A helical surface rich in acidic and amide side chains poses a chemical problem: a binder has to make up for the water it displaces from polar groups while finding enough nonpolar surface to bury. Here that surface belongs to a RidA family protein from Pseudomonadota, and the binder is a 120-residue nanobody. Nothing is measured: all structures and outcomes are computed predictions.

Target sequence: MATITRLRKSRRMSQIVRHGSTIHLAGQIADDCSQAIEGQSQEVFGNIDALLAEIGLTKSSIVFAQMWLSDLADFAGMNSAWEAWVDPEDPPGRATCQVGLARAGARIEILITAAAEG

Starting nanobody: DVQLVESGGGLVQAGGSLRLSCAASGFTFGTGYAYWGRQAPGKGREWVSGIYGADGTTAYASSVKGRFTISRDNAKNTLYLQMNNLKPEDTALYYCAKIALAGGGVRTYWGQGTQVTVSS

A model of the two together, with the target as the first chain:
Amino acid sequence: MATITRLRKSRRMSQIVRHGSTIHLAGQIADDCSQAIEGQSQEVFGNIDALLAEIGLTKSSIVFAQMWLSDLADFAGMNSAWEAWVDPEDPPGRATCQVGLARAGARIEILITAAAEG
Amino acid sequence: DVQLVESGGGLVQAGGSLRLSCAASGFTFGTGYAYWGRQAPGKGREWVSGIYGADGTTAYASSVKGRFTISRDNAKNTLYLQMNNLKPEDTALYYCAKIALAGGGVRTYWGQGTQVTVSS
Repeated sequence: MATITRLRKSRRMSQIVRHGSTIHLAGQIADDCSQAIEGQSQEVFGNIDALLAEIGLTKSSIVFAQMWLSDLADFAGMNSAWEAWVDPEDPPGRATCQVGLARAGARIEILITAAAEG
Repeated sequence: DVQLVESGGGLVQAGGSLRLSCAASGFTFGTGYAYWGRQAPGKGREWVSGIYGADGTTAYASSVKGRFTISRDNAKNTLYLQMNNLKPEDTALYYCAKIALAGGGVRTYWGQGTQVTVSS
């Protein structure tokens, strides 16, 4: 059985779950949801960077990103922020769709799967 | 306790330069994402520039790219924003922010801001 390690636990969830070589991050939403899509996206990217760095990984370790937008009108603004942040040599797989998000004012939530080196 | 304090704002003529500083206490900038944002009167918050601590990757909003430079001095535990060729539309309250791991999650810490006013 692959080992399971959980970091940054709260009463409801872990922010980081490692199962074997696979890393699952909890869905990330900006703290300041009053911002426009670019600002919210940059906070979410910063959250992802901080969580990966805790386990010695970078954005280059990301294998898949699920992008959830509250409104597809934000698709172009989200992509602009994404292209400024993503590793151009190692972009992950990605899917984008519109959904209702659980926090008022949230324009984006991102779910990340990453891979650890061995 | 984490604290961020901005300084270096002021009144400057269009075309001029300012260097903003954000001094941190209670943590170091060296490993976390930090950024500058701004808010002009009557407008929403605008992300300006960010820097990733581990590899030093920087990013800029299109409105400031080529004119502003973010940097970090870990010996002084200070984040900087060098602003060149300032325009009246750059007038805003500038604040720094730091994303850090805390307790069971990720938290963003903000400073109070420093006012920049660019006269035409």

Numbering is sequential along each chain and follows no antibody scheme. In the starting model, binder Tyr33, Tyr35, Trp47 and Ile99 cover the target helix from Gly39 to Gly46. From CDR3, Leu101 and Val106 lie farther along that helix, while Gly103 and Thr108 hydrogen-bond to target loop residues Arg8 and Asp31, respectively. Framework Arg45 pairs with target Asp32.

All mutations are in the binder. Each design is built on and compared with the parent sequence, meaning the best one so far.

## Design 1

If the binder is mutated by Tyr35→Met and Ile99→Thr, it is predicted to bind less strongly. In the parent sequence, Tyr35 in CDR1 hydrogen-bonds to target Glu43, and Ile99 rests against target Glu43 and Gly46. The variant cannot be placed reliably, but methionine lacks the hydroxyl and threonine offers less nonpolar surface, so either could be responsible. Neither is kept.

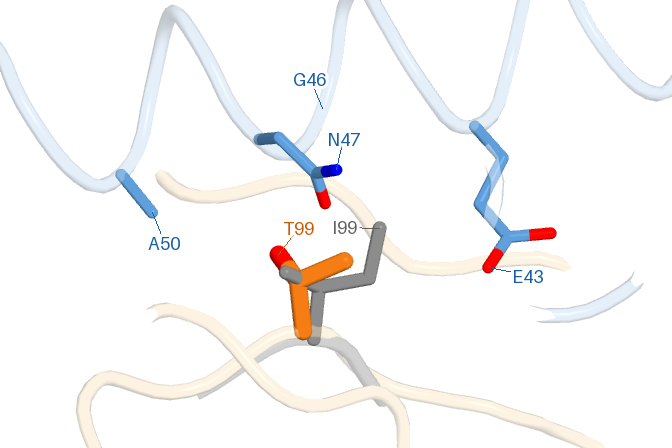
Ile99→Thr, with the old side chain gray, the new one orange, and target Glu43, Gly46, Asn47 and Ala50 blue. In every panel, a dashed line is a polar contact in that particular model; the discussion ignores those that don't recur across predictions.

## Design 2

Engineered into the parent sequence, Thr57→Leu and Val106→Leu greatly loosen predicted binding. Thr57 in CDR2 only grazes target Lys59, whereas Val106 sits against target Asn47 and Leu51. No dependable complex emerges for the variant. Leucine reaches farther than valine and may fit the helix poorly. Both mutations are dropped.

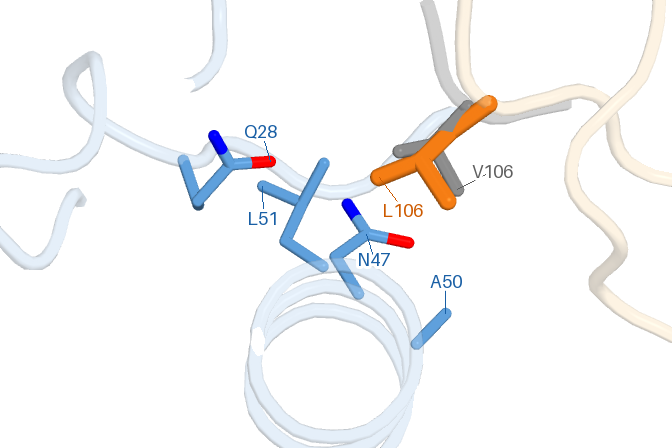
Val106→Leu beside target Gln28, Asn47, Ala50 and Leu51.

## Design 3

With Tyr33→Leu and Tyr52→Phe, the modelled binder grips the target better. Leu33 in CDR1 covers target Gly46, as tyrosine does. In CDR2, Tyr52 merely brushes target Asp49, but Phe52 settles against target Phe45, Gly46 and Trp85. Removing the hydroxyl plausibly lets the ring enter this aromatic patch without burying a polar group. This design becomes the parent sequence.

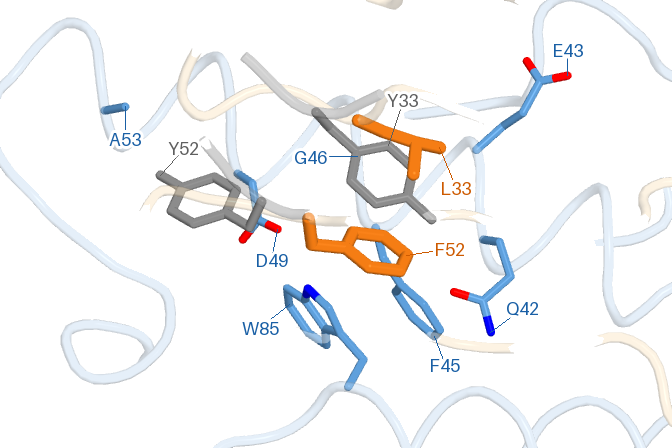
Tyr52→Phe and Tyr33→Leu near target Phe45, Gly46, Asp49 and Trp85.

## Design 4

Carrying Asp55→Glu and Gly103→Tyr, the nanobody is expected to be a weaker binder than the parent sequence. Glu55 in CDR2 loses aspartate's light contact with target Lys59. Tyr103 skims target Arg8 and Lys9, and the backbone hydrogen bond to Arg8 passes from binder Gly103 to Ala102. Binder Phe52 also leaves target Phe45. A bulky ring in place of glycine may reshape CDR3. The pair is discarded.

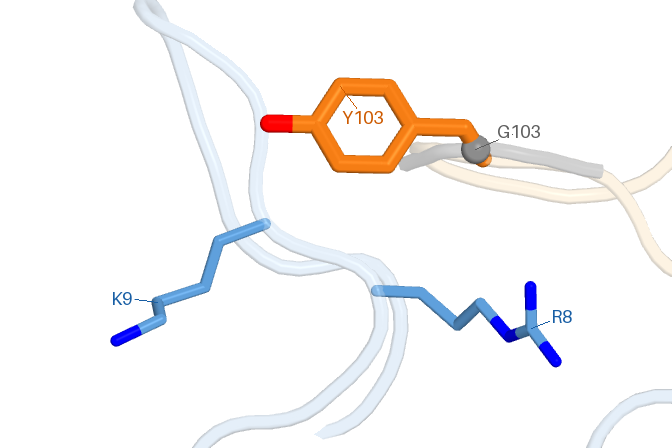
Gly103→Tyr beside target Arg8 and Lys9.

## Design 5

The Ile99→Pro, Gly104→Ala variant is predicted to show weaker binding than the parent sequence. Pro99 still meets target Gly46 but no longer Glu43, while Ala104, like glycine, hardly reaches target Arg8, Lys9 and Gln15. Binder Phe52 and Thr108 lose their packing against target Phe45 and Asp31, respectively. Proline's constrained backbone may distort the base of CDR3. The parent sequence stands.

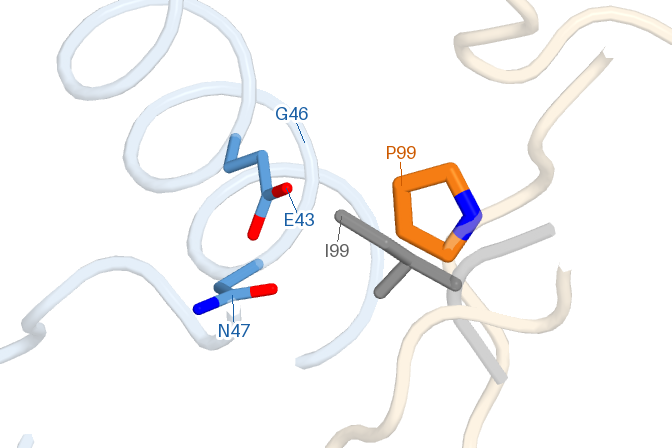
Ile99→Pro with target Glu43, Gly46 and Asn47.

## Design 6

Per the model, Ala59→Met with Gly105→Arg severely impairs recognition of the target. Both original residues are peripheral, Ala59 in CDR2 near target Gln42 and Gly105 in CDR3 near target Arg8 and Gln15. The variant's placement is uncertain, so crowding by the longer side chains, or repulsion from target Arg8, remains conjecture. Neither mutation is retained.

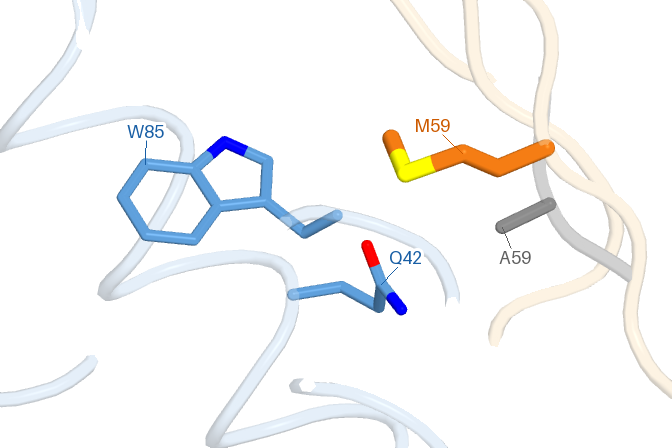
Ala59→Met near target Gln42 and Trp85.

## Design 7

If the parent sequence receives Leu33→Val and Gly104→Ala, it is predicted to bind more strongly. Val33 stays on target Gly46, and Ala104 turns glycine's glancing contact into packing against target Lys9 and Ser10. Binder Phe52 gains target Asp49, binder Leu101 gains target Leu51, and binder Thr57 hydrogen-bonds to target Lys59. The added methyl may help seat CDR3, which suggests that proline is the liability in design 5. Both mutations carry forward.

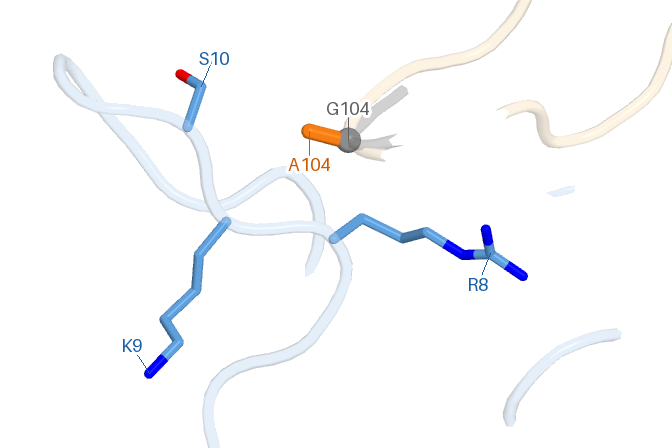
Gly104→Ala beside target Arg8, Lys9 and Ser10.

## Design 8

Introduced into the parent sequence, Thr57→Lys and Val106→Ala loosen computed binding. Lys57 trades the hydrogen bond to target Lys59 for bonds to the backbone of target Ala84 and Val86, and lies along Trp85. Ala106 reaches target Asn47 but no longer Leu51. Binder Phe52 also loses target Phe45, Gly46 and Asp49, so the new polar contacts apparently fail to repay the lost packing. Both mutations are dropped.

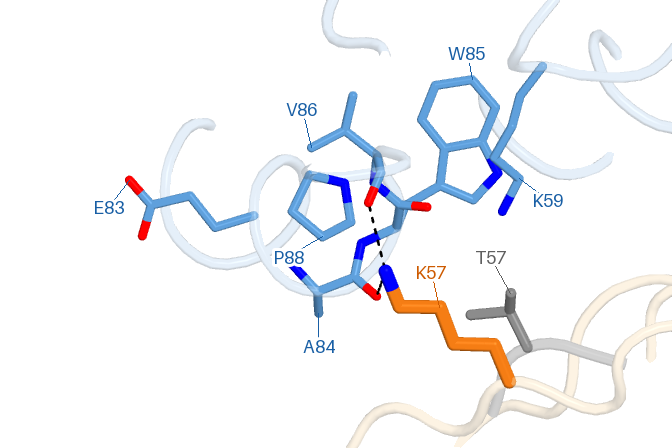
Thr57→Lys with target Lys59, Ala84, Trp85 and Val86.

## Design 9

With Val33→Tyr and Phe52→Tyr, the binder is predicted to grip the target worse. Tyr33 covers target Gln42 as well as Gly46. Tyr52 hydrogen-bonds to target Gln42 and keeps Trp85, but leaves Phe45, Gly46 and Asp49. Binder Asp55 loses a salt bridge, and Thr57 its hydrogen bond, to target Lys59. Satisfying the hydroxyl may pull CDR2 out of position. The parent sequence is unchanged.

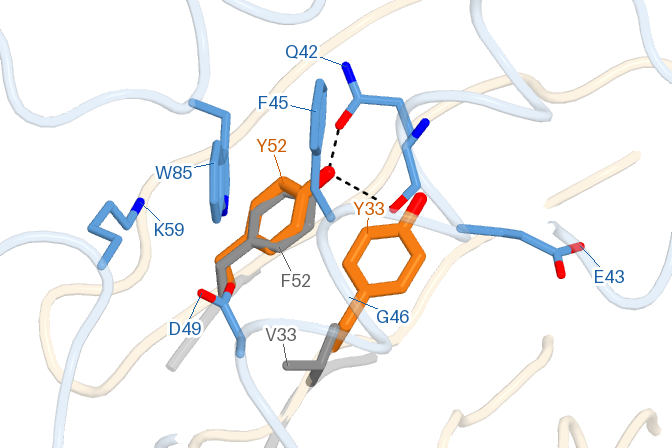
Phe52→Tyr and Val33→Tyr near target Gln42, Phe45, Gly46 and Trp85.

## Design 10

Carrying Phe52→Val and Ala104→Phe, the nanobody is modelled as a far weaker binder than the parent sequence. Phe104 meets target Lys9 and Ser10, just as alanine does. Val52, however, gives up the aromatic patch and only grazes target Asp49 and Lys59, and the CDR2 bonds to Lys59 disappear. Valine is probably too short to replace the ring. Neither mutation is kept.

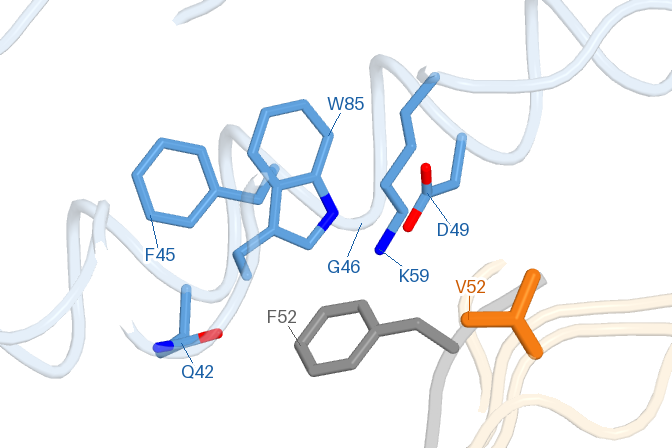
Phe52→Val with target Phe45, Asp49, Lys59 and Trp85.

## Design 11

The Val33→Lys, Val106→Phe variant is expected to show much weaker binding than the parent sequence. It yields no trustworthy complex, so any explanation rests on the old contacts. Lysine would bring a charge to the close approach over target Gly46, and phenylalanine could crowd target Asn47 and Leu51. Both valines stay.

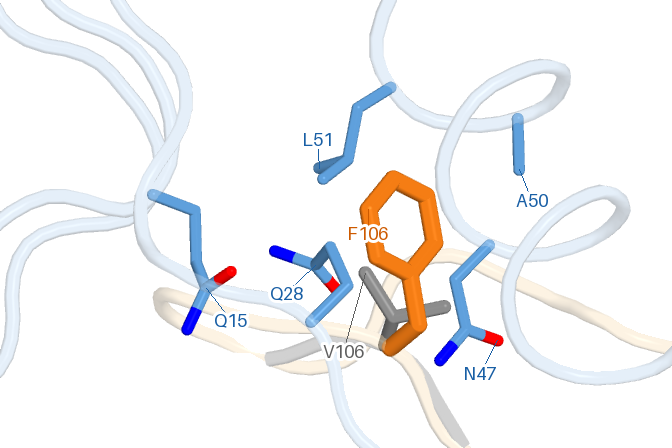
Val106→Phe laid onto the parent sequence's pose, near target Gln28, Asn47, Ala50 and Leu51.

## Design 12

Per the model, Phe52→Asn with Leu101→Ser sharply impairs recognition. In the parent sequence, Phe52 covers the aromatic patch and Leu101 lies across target Arg8, Ala50, Leu51 and Glu54. The variant has no reliable binding position, but small polar side chains would presumably bury much less surface at both sites. The pair is discarded.

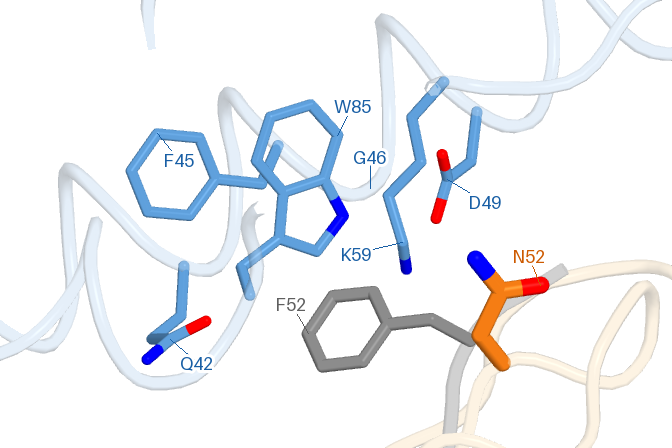
Phe52→Asn laid onto the parent sequence's pose, near target Phe45, Gly46, Asp49 and Trp85.

## Design 13

If the binder is mutated by Phe52→Ile and Gly53→Lys, it is predicted to bind far less strongly. Ile52 shifts from the aromatic patch to target Ala84. Lys53 leans on target Trp85, whereas glycine only brushes target Asp49. The CDR2 bonds to target Lys59 break, and binder Thr108 swaps a hydrogen bond from target Asp31 to Glu43. Hydrophobicity alone may not suffice at position 52, though the lysine could share the blame. Neither is retained.

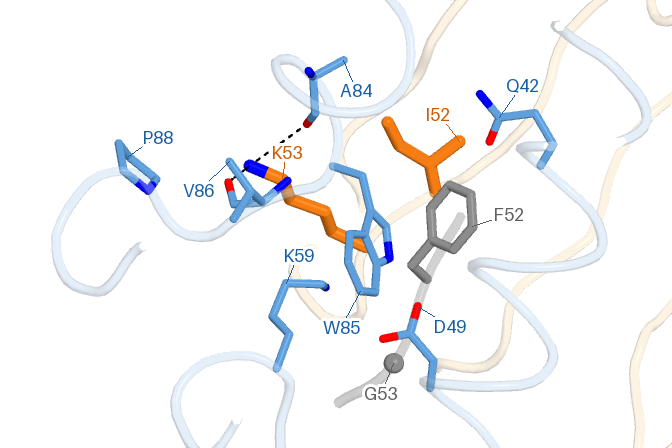
Phe52→Ile and Gly53→Lys with target Asp49, Lys59, Ala84 and Trp85.

## Design 14

Engineered into the parent sequence, Ile99→Val and Leu101→Pro roughly preserve predicted binding. The shorter Val99 leaves target Glu43 and only skims Gly46, Asn47 and Ala50. Pro101 keeps target Arg8, Ala50 and Glu54 but loses Leu51. Binder Thr108 loosens its hold on target Asp31, while binder Arg45 adds packing against target Asp32. The contacts do not explain why these losses cost so little. With no gain, the parent sequence stands.

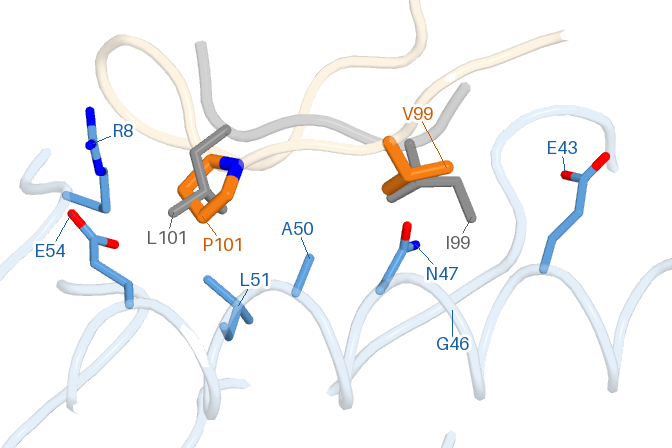
Leu101→Pro and Ile99→Val near target Arg8, Glu43, Gly46, Ala50 and Glu54.

## Design 15

With Val33→Tyr and Gly53→Ala, the modelled binder grips the target far better. Tyr33 keeps target Gly46 and both rests against and hydrogen-bonds to target Gln42, whose amide suits a phenolic hydroxyl. Ala53 loses glycine's faint contact with target Asp49 and finds no steady partner. Binder Trp47 gains target Glu38, and binder Thr108 moves a hydrogen bond from target Asp31 to Glu43. Binder Phe52 and Thr57 release target Gly46 and Lys59, respectively.

Tyr33 also appears in design 9, where Tyr52 takes the bond to target Gln42, so its value may depend on its neighbours. Ala53 might help by stiffening CDR2, but the two effects cannot be separated. This design becomes the parent sequence.

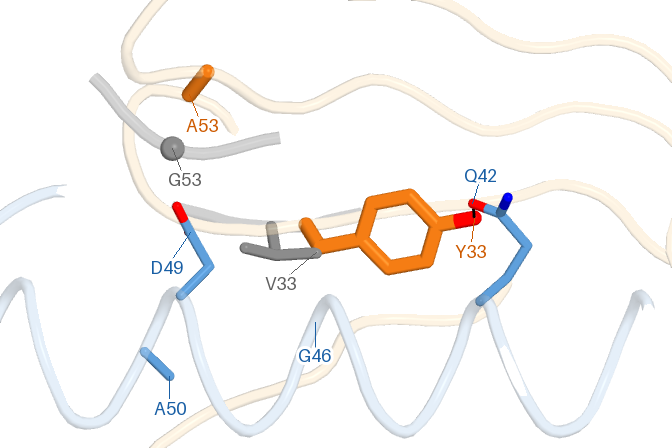
Val33→Tyr and Gly53→Ala beside target Gln42, Gly46, Asp49 and Ala50.

## Design 16

Carrying Phe52→Tyr and Val106→Ile, the nanobody is predicted to be a much weaker binder than the parent sequence. Ile106 keeps valine's contacts with target Asn47 and Leu51. Tyr52 retains target Phe45 and Trp85, leaves Asp49, and hydrogen-bonds to the backbone and side chain of Gln42. Binder Tyr33 loses its own bond there, suggesting that the tyrosines compete, and binder Thr108 loses its bond to target Glu43. Both mutations are dropped.

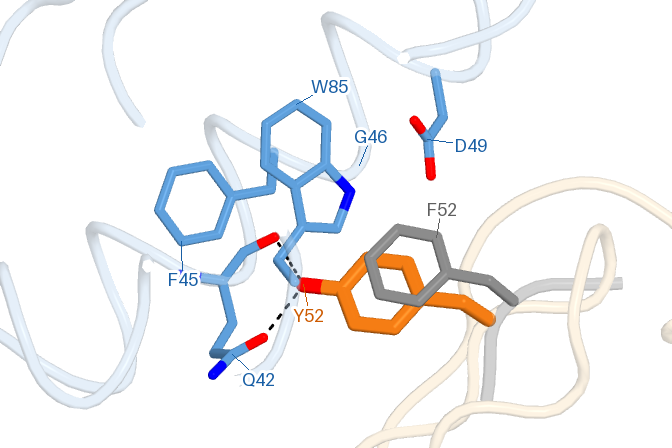
Phe52→Tyr with target Gln42, Phe45, Asp49 and Trp85.

## Design 17

The Phe52→Tyr, Ile99→Val variant is expected to show weaker binding than the parent sequence. Val99 meets target Gly46 and Asn47, leaving Glu43. Binder Tyr52 again bonds to target Gln42 at the expense of binder Tyr33. Seeing this exchange with a different companion mutation strengthens the inference that the added hydroxyl is costly. Neither mutation is kept.

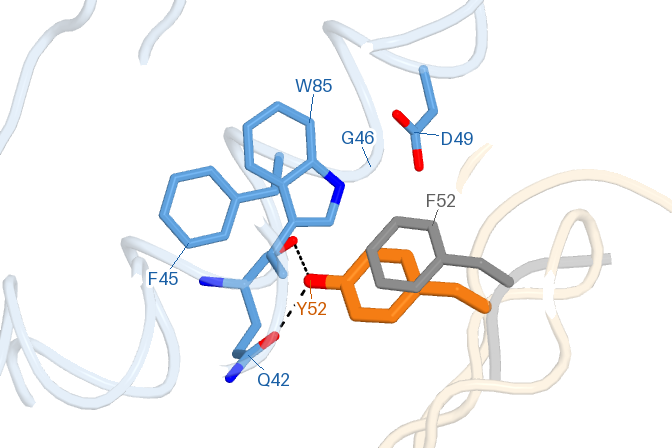
Phe52→Tyr beside target Gln42, Phe45, Gly46 and Trp85.

## Design 18

Per the model, Phe52→Leu with Val106→Leu greatly impairs recognition. Leu52 keeps target Phe45 and Trp85 and trades Asp49 for Gln42, while Leu106 still meets target Asn47 and Leu51. Binder Tyr33 and Thr108 lose their hydrogen bonds to target Gln42 and Glu43, and binder Ile99 leaves target Gly46. Although some new packing appears elsewhere, the altered shapes may shift the binder along the helix. The pair is discarded.

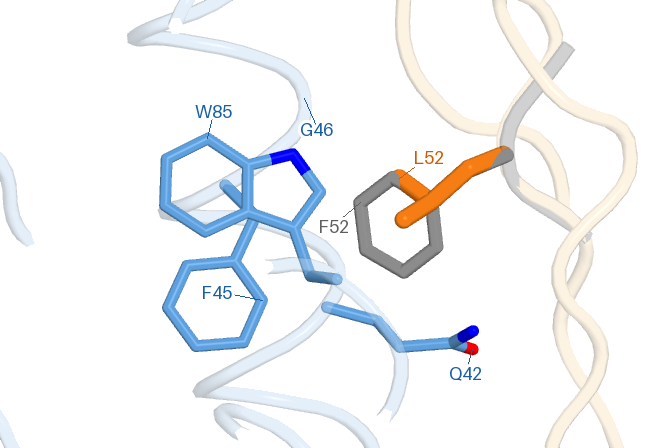
Phe52→Leu, with the old binder laid onto the new pose, near target Gln42, Phe45, Gly46 and Trp85.

## What the target asks of a binder

Design 15 is the best overall and is predicted to bind far better than the start, with a confidently modelled interface. It carries Tyr52→Phe, Gly53→Ala and Gly104→Ala, with position 33 back at tyrosine.

Final nanobody: DVQLVESGGGLVQAGGSLRLSCAASGFTFGTGYAYWGRQAPGKGREWVSGIFAADGTTAYASSVKGRFTISRDNAKNTLYLQMNNLKPEDTALYYCAKIALAGAGVRTYWGQGTQVTVSS

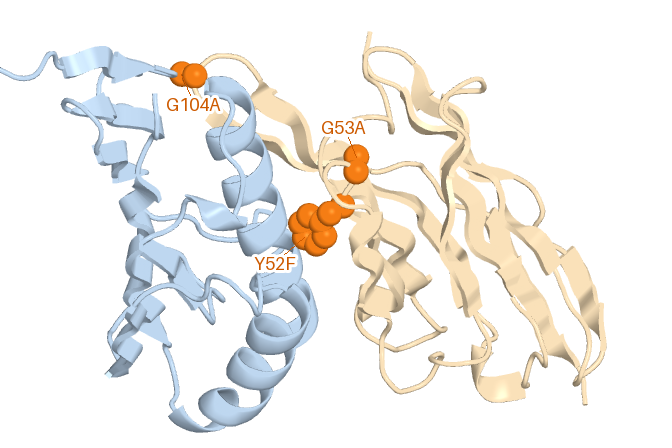
The final complex, with the target pale blue, the binder pale orange, and side chains that differ from the start as orange spheres.

The predictions favor closely fitted nonpolar side chains along the target helix. Phenylalanine at binder position 52, against target Phe45 and Trp85, is the most consistent preference. Compact Val106 suits target Asn47 and Leu51. Binder Trp47, Ile99 and Leu101 extend the packing, although the last two tolerate a joint change to valine and proline.

Polar partners surround this core. Binder Tyr33 bonds to target Gln42, and binder Tyr35 and Thr108 to target Glu43. Binder Arg45 and Asp55 form salt bridges with target Asp32 and Lys59, respectively, while binder Thr108 and Trp110 hold target Asp31. Small residues are favored at binder position 53 and at positions 103 to 105, beside the target's Arg8 loop.

Because the mutations come in pairs, individual preferences remain inferences. On that footing, the predictions argue against adding a hydroxyl to Phe52 or removing its ring, resizing Val106, making the CDR3 packing residues polar, and placing long, positively charged side chains at binder positions 33, 53, 57 or 105.